The target was a DUF943 domain-containing protein from Erwiniaceae, and the sequence used may represent a single domain of it. Its binding site combined a largely hydrophobic patch of strands with neighbouring loops rich in charged residues.

Target sequence: MKKLPCLILIFTLLSVGHPFFYPTKLIGVHQPSDNVIVLIVDHFPWTKKGKISWWENNRSKIFNRLKFDKEKYFIFIYNTHYKKDSGTDQDSDLLCFEDMATEQNCISKENRPLIVWHYPDGHTEYETESLLRRFY

The starting binder was a nanobody (VHH), numbered sequentially along its chain: EVQLVESGGGLVQAGGSLRLSCAASGFTVSTSTMGWYRQAPGKQRVVVASILYNGKTVYPDSVKGRFTISRDNAKNTVYLQMNSLKPEDTAVYYCAKFSLDNYDFYRHWGQGTQVTVSS

Modelled complex:
């Protein structure tokens, strides 16, 4: 009895393209300095393993588009969308990208599911805590 | 302490020119990403020129060909040359510095300088 409801739920999720099966979409790539890269994504994995696996599977493709310090770099991944800076106190926390020539060139910094740190000795560290939880 | 002081604003007739200056202290302009923004009354603050850390410049279509951002590294100063000014260019103009500190991104702002373009 318990197994039948679980099978129906799984089948329903697969049948309708549930959000759990949406692939991560890379929306934007920004390089504000020679060793800092910022990625804007949609539908980013919510598990630690899924986040890291996505980065490891996609980093070569992303790196082919960039000229950066390969010995020491930082990757910031935000799961969000672009919006306008209103110039109000509510927008004082936005991250805005000077390489965009449009008014919708800012993001909220609240949903940052992954930071990647790569060091000169070749090792890589990952931070998967949200920025908001880190300050509480 | 990062400080940005804008100057060179004022009243100018349409078709005229102005040069804004942003005197910087507490950091080195030559390797910083910086920009000029403007905000008209009742409107959102928008970027009008950027100079990236690597020296590349970026302009929106509304000012491309009329505005030029530049820097003088010896004076630690960023400029905005504004030519062929239009009444719709009337706004407060702000200089900004992009910053990353302890894995948090933010922007330092100047106090702004008023530019008024009369028809």
């Amino acid at each position: 009895m318990k197994k039948l409801p679980c099978l129906i739920l799984i089948f329903t999720l697969l049948s309708v393209g549930h959000p759990f099966f949406y692939p991560t979409k890379l929306i934007g790539v920004h390089q504000p300095s020679d060793n800092v890269i910022v990625l804007i994504v949609d539908h980013f994995p919510w598990t630690k393993k899924g986040k890291i696996s996505w980065w490891e599977n996609n980093r070569s493709k992303i790196f082919n588009r960039l000229k950066f310090d390969k010995e020491k770099y930082f990757i910031f991944i935000y799961n969000t969308h672009y919006k306008k800076d209103s110039g109000t106190d509510q927008d004082s926390d936005l991250l805005c990208f000077e390489d965009m020539a449009t008014e919708q060139n800012c993001i909220s910094k609240e949903n940052r599911p992954l930071i990647v740190w790569h060091y000169p000795d070749g090792h890589t560290e990952y931070e998967t805590e949200s920025l908001l939880r880190r300050f509480y | 302490e990062v400080q940005l002081v804008e100057s060179g604003g004022g009243l100018v007739q349409a078709g005229g020119s102005l040069r804004l200056s942003c005197a910087a202290s507490g950091f080195t302009v030559s390797t910083s990403t910086m920009g000029w923004y403007r905000q008209a009354p009742g409107k959102q603050r928008v970027v009008v020129a950027s100079i990236l850390y690597n020296g590349k410049t970026v302009y929106p279509d509304s000012v491309k060909g009329r505005f030029t951002i530049s820097r003088d590294n010896a004076k630690n100063t960023v400029y905005l040359q504004m030519n062929s000014l239009k009444p719709e260019d009337t706004a407060v103009y702000y200089c900004a510095k992009f910053s990353l500190d302890n894995y948090d991104f933010y922007r330092h702002w100047g106090q702004g300088t008023q530019v008024t373009v009369s028809s």

The nanobody's third complementarity-determining region (CDR3) covered the strands, while CDR1, CDR2 and the framework met the loops. All structures were predicted, and every statement about binding was computed from them rather than measured.

## L52Y/F105Y

The first mutant replaced binder Leu52, which lay against target Glu98 and Asp99, and binder Phe105, which contacted target Val36, Val38, Phe76, Tyr78 and Leu95. Predicted affinity was far lower than for the starting design, which remained the incumbent. No reliable binding geometry emerged, and the two replacements could not be judged separately.

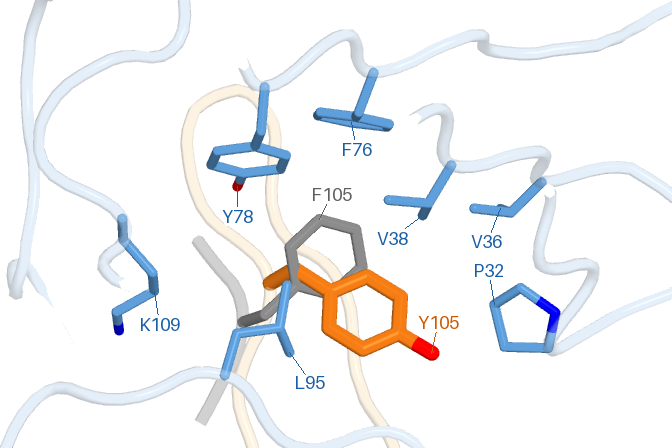
F105Y is shown with the old side chain in gray, the new in orange and target residues, including Val36, Phe76 and Leu95, in blue. Dashes in these pictures mark polar contacts in a single prediction; the discussion ignores those that don't recur across predictions.

## L52Y/Y103V

L52Y was next paired with a replacement of CDR3 Tyr103, which rested on target Trp117 and hydrogen-bonded through its backbone to target Arg112. This mutant was expected to be a much weaker binder. Its placement was uncertain, and suspicion fell on the recurring L52Y, although neither replacement was isolated.

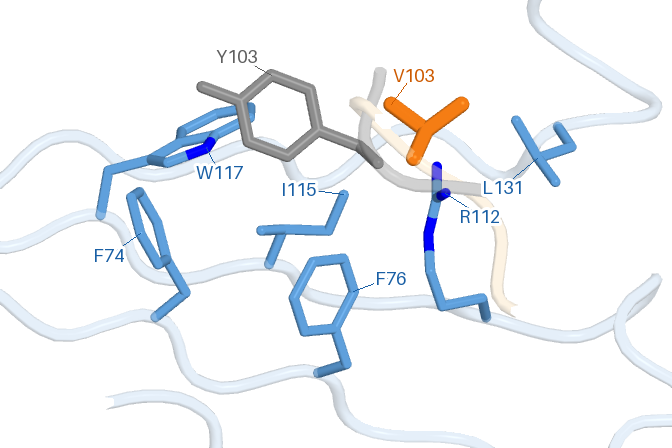
Y103V is shown beside target Arg112, Ile115 and Trp117.

## L52R

Arginine alone replaced binder Leu52, beside target Glu98 and Asp99. Predicted affinity fell sharply. The complex could not be modelled confidently despite the complementary charge, suggesting that leucine's compact, nonpolar shape mattered more than attraction to the acidic loop.

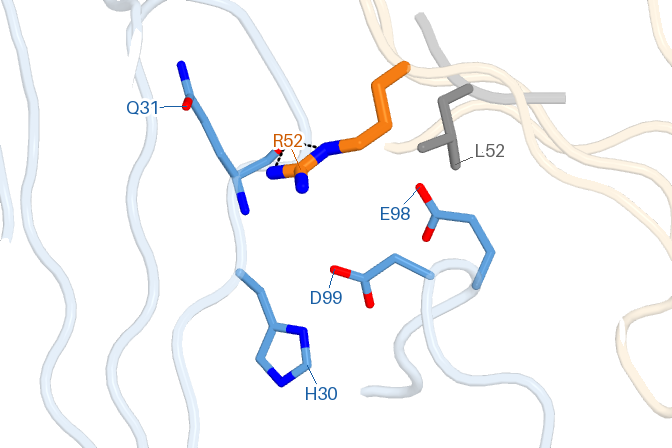
L52R is shown near target Glu98 and Asp99.

## Y53N

CDR2 Tyr53 hydrogen-bonded to target Gln31 and lay along target Pro32, Ser33 and Asp34. With asparagine there, the nanobody was expected to be a far weaker binder. No dependable contacts could be assigned, but the shorter amide probably could not both cover this loop and reach the hydrogen-bond partner.

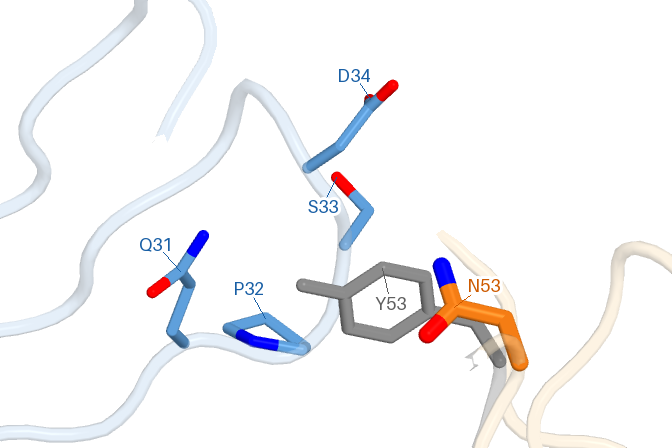
Y53N is overlaid on the incumbent's pose beside target Gln31 to Asp34.

## Y53A

Alanine at the same position removed the ring and hydroxyl that had faced target Gln31 to Asp34. Predicted affinity was again far lower. The binding mode was unresolved, consistent with a need for a broad side chain against this loop.

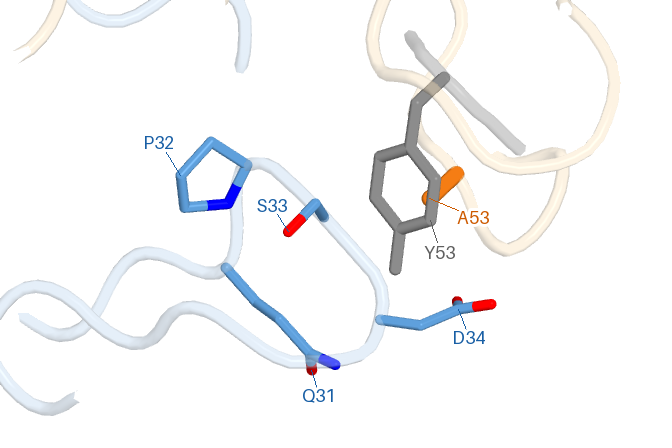
Y53A is shown with target Gln31, Pro32, Ser33 and Asp34.

## F98L

Leucine replaced CDR3 Phe98, which contacted target Pro32 and Leu95. Predicted affinity was essentially unchanged, and the incumbent was retained. The leucine only grazed target Pro32, Leu95 and Glu98, implying that the aromatic ring was dispensable.

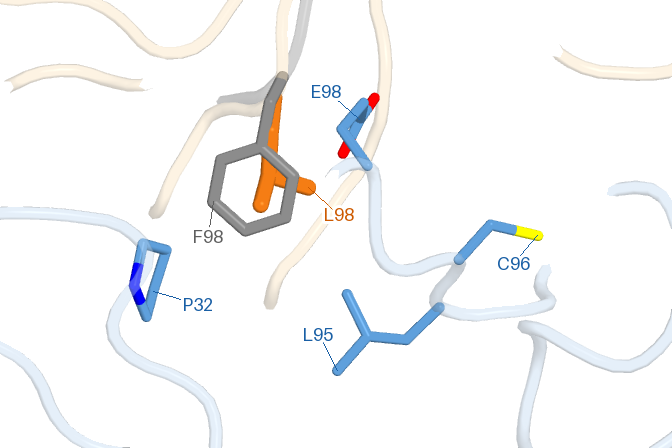
F98L is shown among target Pro32, Leu95 and Glu98.

## F98L/R107G

F98L was then combined with glycine in place of binder Arg107, which formed a salt bridge with target Glu98 and a hydrogen bond to the backbone of target Cys96. A much weaker binder was predicted, with no trustworthy arrangement of the complex. Since F98L alone had been neutral, R107G was the likely cause, through lost polar contacts or a more flexible CDR3.

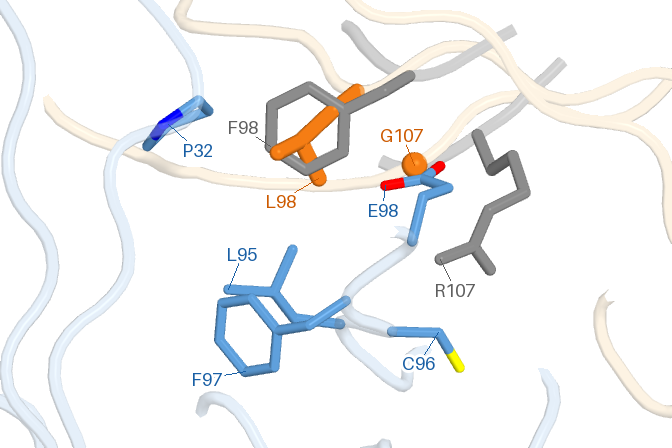
F98L/R107G is shown near target Leu95, Cys96 and Glu98.

## S50K

CDR2 Ser50, which sat against target Glu98 and hydrogen-bonded to its backbone, became lysine. Predicted affinity dropped far below the incumbent's. The mutant could not be placed reliably, perhaps because lysine was too long for so close an approach, whatever its charge.

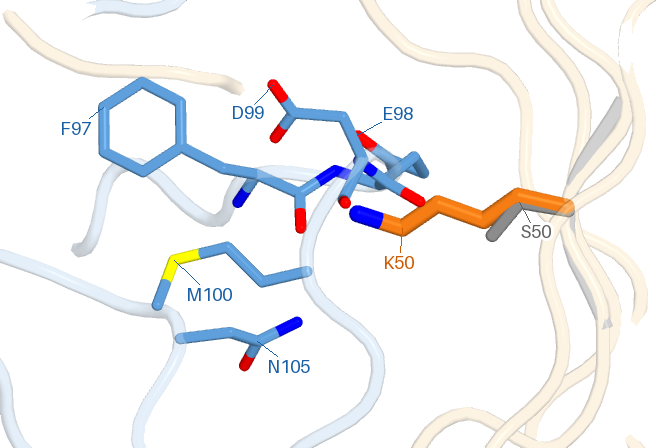
S50K is superimposed on the incumbent's pose near target Glu98 and Asp99.

## T33K

Lysine also replaced CDR1 Thr33, which hydrogen-bonded to the backbone of target Pro32 and touched target Glu98. The result was expected to be a far weaker binder. Its contacts were indeterminate, though crowding between the two target loops was a plausible explanation.

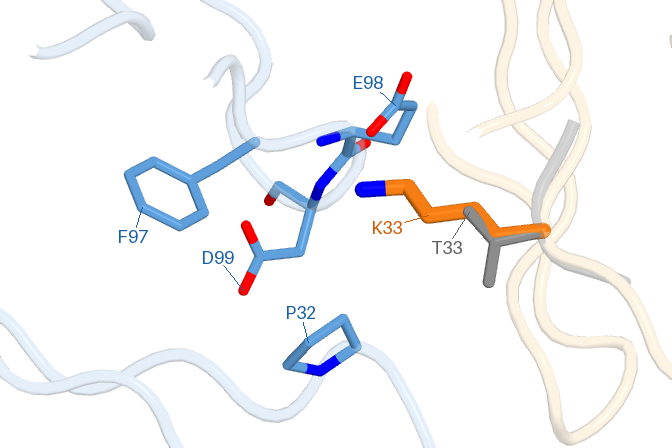
T33K is overlaid on the incumbent's pose beside target Pro32 and Glu98.

## T33D

Aspartate took the place of the same threonine, between target Pro32 and Glu98. Predicted affinity was much lower here too, and no convincing complex formed in the model. Repulsion from the glutamate may have contributed, but the losses with both charges suggested a preference for a small, neutral residue.

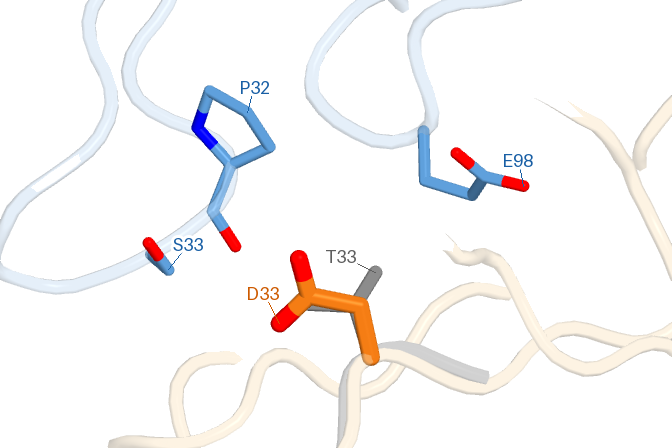
T33D is overlaid on the incumbent's pose with target Pro32, Ser33 and Glu98.

## S50Y

Tyrosine replaced binder Ser50, moving the hydroxyl that had bonded to target Glu98 onto a large ring. This mutant was expected to bind far more weakly. As with lysine, its orientation was uncertain, and lack of room was the simplest shared explanation.

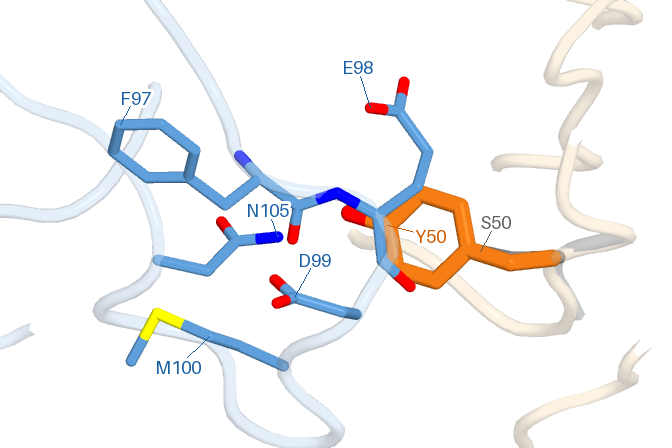
S50Y is superimposed on the incumbent's pose near target Phe97 to Met100.

## L52H/Y103V

Histidine replaced binder Leu52 beside target Glu98 and Asp99, while valine replaced binder Tyr103 against target Trp117. Together they gave a far lower predicted affinity. No reliable structure resulted, and disturbed packing at either position could have been responsible.

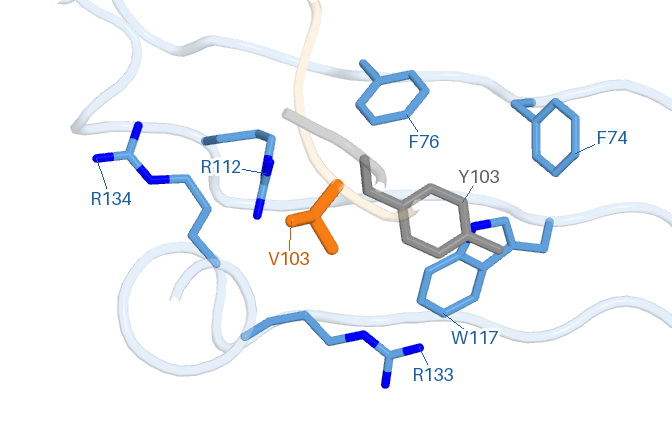
Y103V is shown with target Phe76, Arg112 and Trp117.

## V58A/F98Y

Binder Val58, which touched target Asp99 and Ala101, was shortened to alanine, and binder Phe98 gained a hydroxyl near target Pro32 and Leu95. Predicted affinity declined steeply, and the interface was left undefined. Either lost CDR2 packing or an awkwardly buried hydroxyl might have explained the decline.

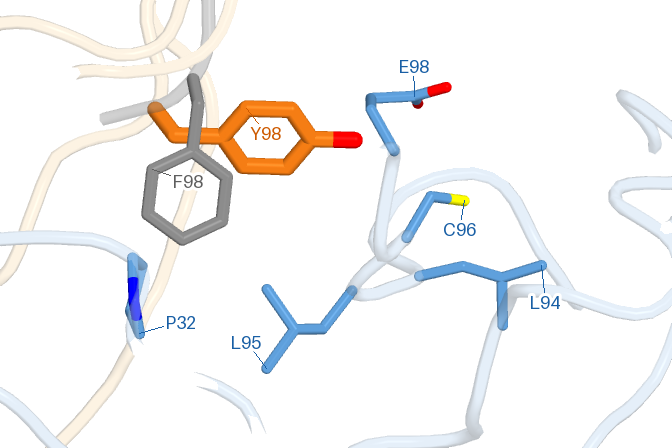
F98Y is shown beside target Pro32, Leu95 and Cys96.

## L52H

Histidine was introduced alone where binder Leu52 met target Glu98 and Asp99. The mutant was expected to be a much weaker binder and had no well-defined position on the target. L52H was thus sufficient to explain the L52H/Y103V result, leaving the effect of Y103V unknown. A flat, polar ring presumably fitted less well than leucine.

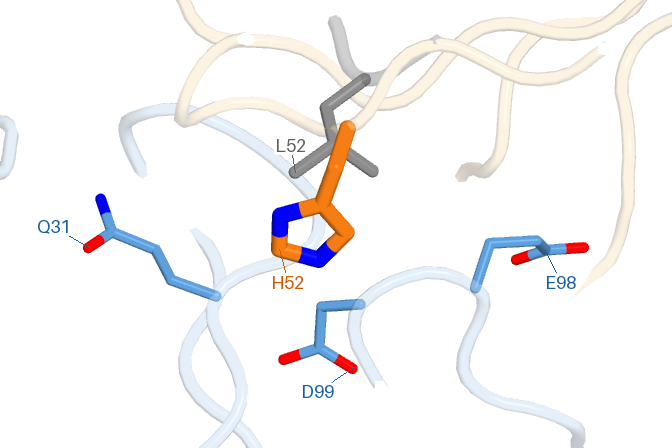
L52H is shown near target Gln31, Glu98 and Asp99.

## K56R/Y103R

Arginine replaced both binder Lys56, which had no persistent target contact, and binder Tyr103, which lay on target Trp117. Predicted affinity was higher, and this mutant became the incumbent. Binder Arg103 kept the backbone hydrogen bond to target Arg112 and packed against target Ile115, Trp117 and Glu127, forming a salt bridge with the last. Binder Arg56 merely brushed target Asp99. The contacts pointed to Y103R, whose long chain could supply both packing and charge, but neither replacement was tested alone.

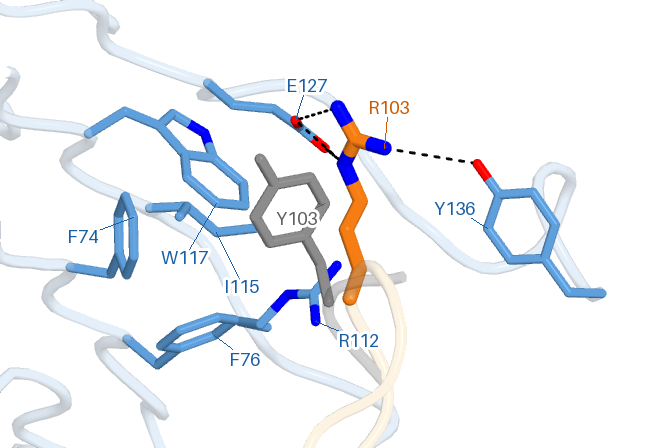
Y103R is shown among target Arg112, Ile115, Trp117 and Glu127.

## Y53S

In the new incumbent, serine replaced binder Tyr53, which still spanned target Gln31 to Asp34. Predicted affinity was far lower, with no credible binding geometry. Taken with asparagine and alanine, this suggested that a small residue could not supply tyrosine's reach and surface, even with a hydroxyl.

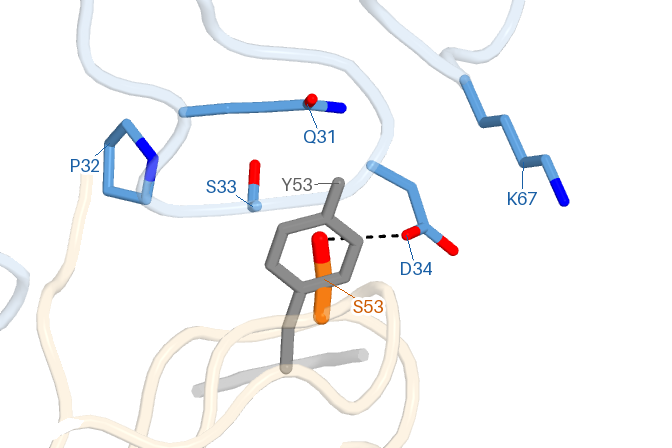
Y53S is shown beside target Gln31 to Asp34.

## N102G

CDR3 Asn102, which made no consistent contact with the target, became glycine. The mutant was expected to be a stronger binder, and N102G was carried forward with K56R/Y103R. The glycine made only glancing contact with target Phe76 and Trp117.

Elsewhere, binder Arg107 gained a salt bridge to target Asp85, while binder Asp104 lost its bridge to target Lys109. Binder Arg103 shifted its packing from target Glu127 to Arg112, and binder Gln44 exchanged a hydrogen bond to target Asp85 for contact with target Lys84. Glycine may have let CDR3 settle differently, but these mixed changes did not clearly explain the gain.

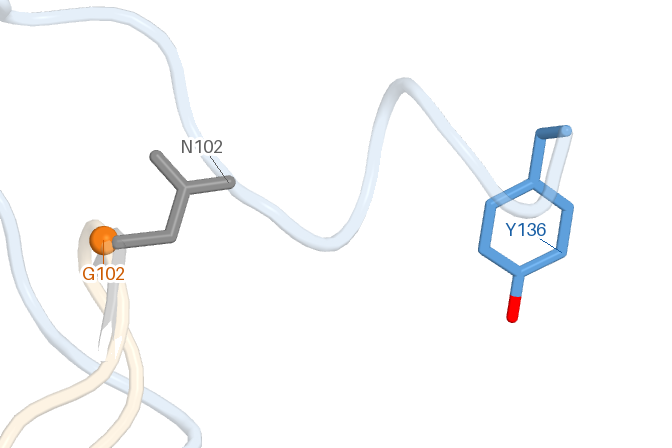
N102G is shown with target Tyr136.

## F98M

Methionine replaced binder Phe98 against target Pro32 and Leu95. Predicted affinity rose, making this mutant the incumbent. The methionine contacted target Leu95 and Cys96, perhaps because a flexible chain followed the loop better than a ring or branched leucine. In the framework, binder Gln39 gained a hydrogen bond to the backbone of target Ser86, and binder Arg45 gained a backbone hydrogen bond and a salt bridge with target Asp85. Binder Phe105 lost contact with target Tyr78.

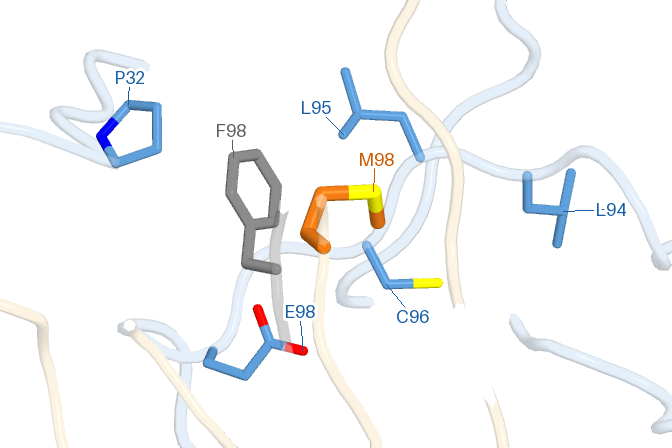
F98M is shown near target Pro32, Leu95 and Cys96.

## Preferences of the target

The best design overall carried K56R/F98M/N102G/Y103R: EVQLVESGGGLVQAGGSLRLSCAASGFTVSTSTMGWYRQAPGKQRVVVASILYNGRTVYPDSVKGRFTISRDNAKNTVYLQMNSLKPEDTAVYYCAKMSLDGRDFYRHWGQGTQVTVSS

It was expected to be a far stronger binder than the starting nanobody, although its interface was predicted with only moderate confidence.

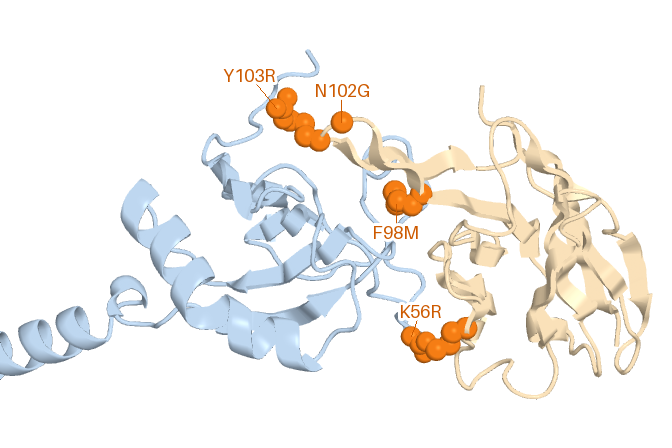
The final complex is shown with the target in pale blue, the binder in pale orange and the replaced side chains as orange spheres.

Against the target's loops, the predictions favored keeping the binder's small, neutral Thr33 and Ser50, aliphatic Leu52 and aromatic Tyr53. They disfavored added charge or bulk at the first three positions, even positive charge beside target Glu98 and Asp99, and any of the smaller residues tried at position 53.

In CDR3, the favored design retained hydrophobic Leu100 and Phe105 over target Val36 and Phe76, although neither was varied alone. The predictions preferred flexible, nonpolar methionine at binder position 98, glycine at 102 and arginine rather than glycine at 107. Arginine at binder position 103 probably helped as well, lying along target Trp117 while its charge reached target Glu127.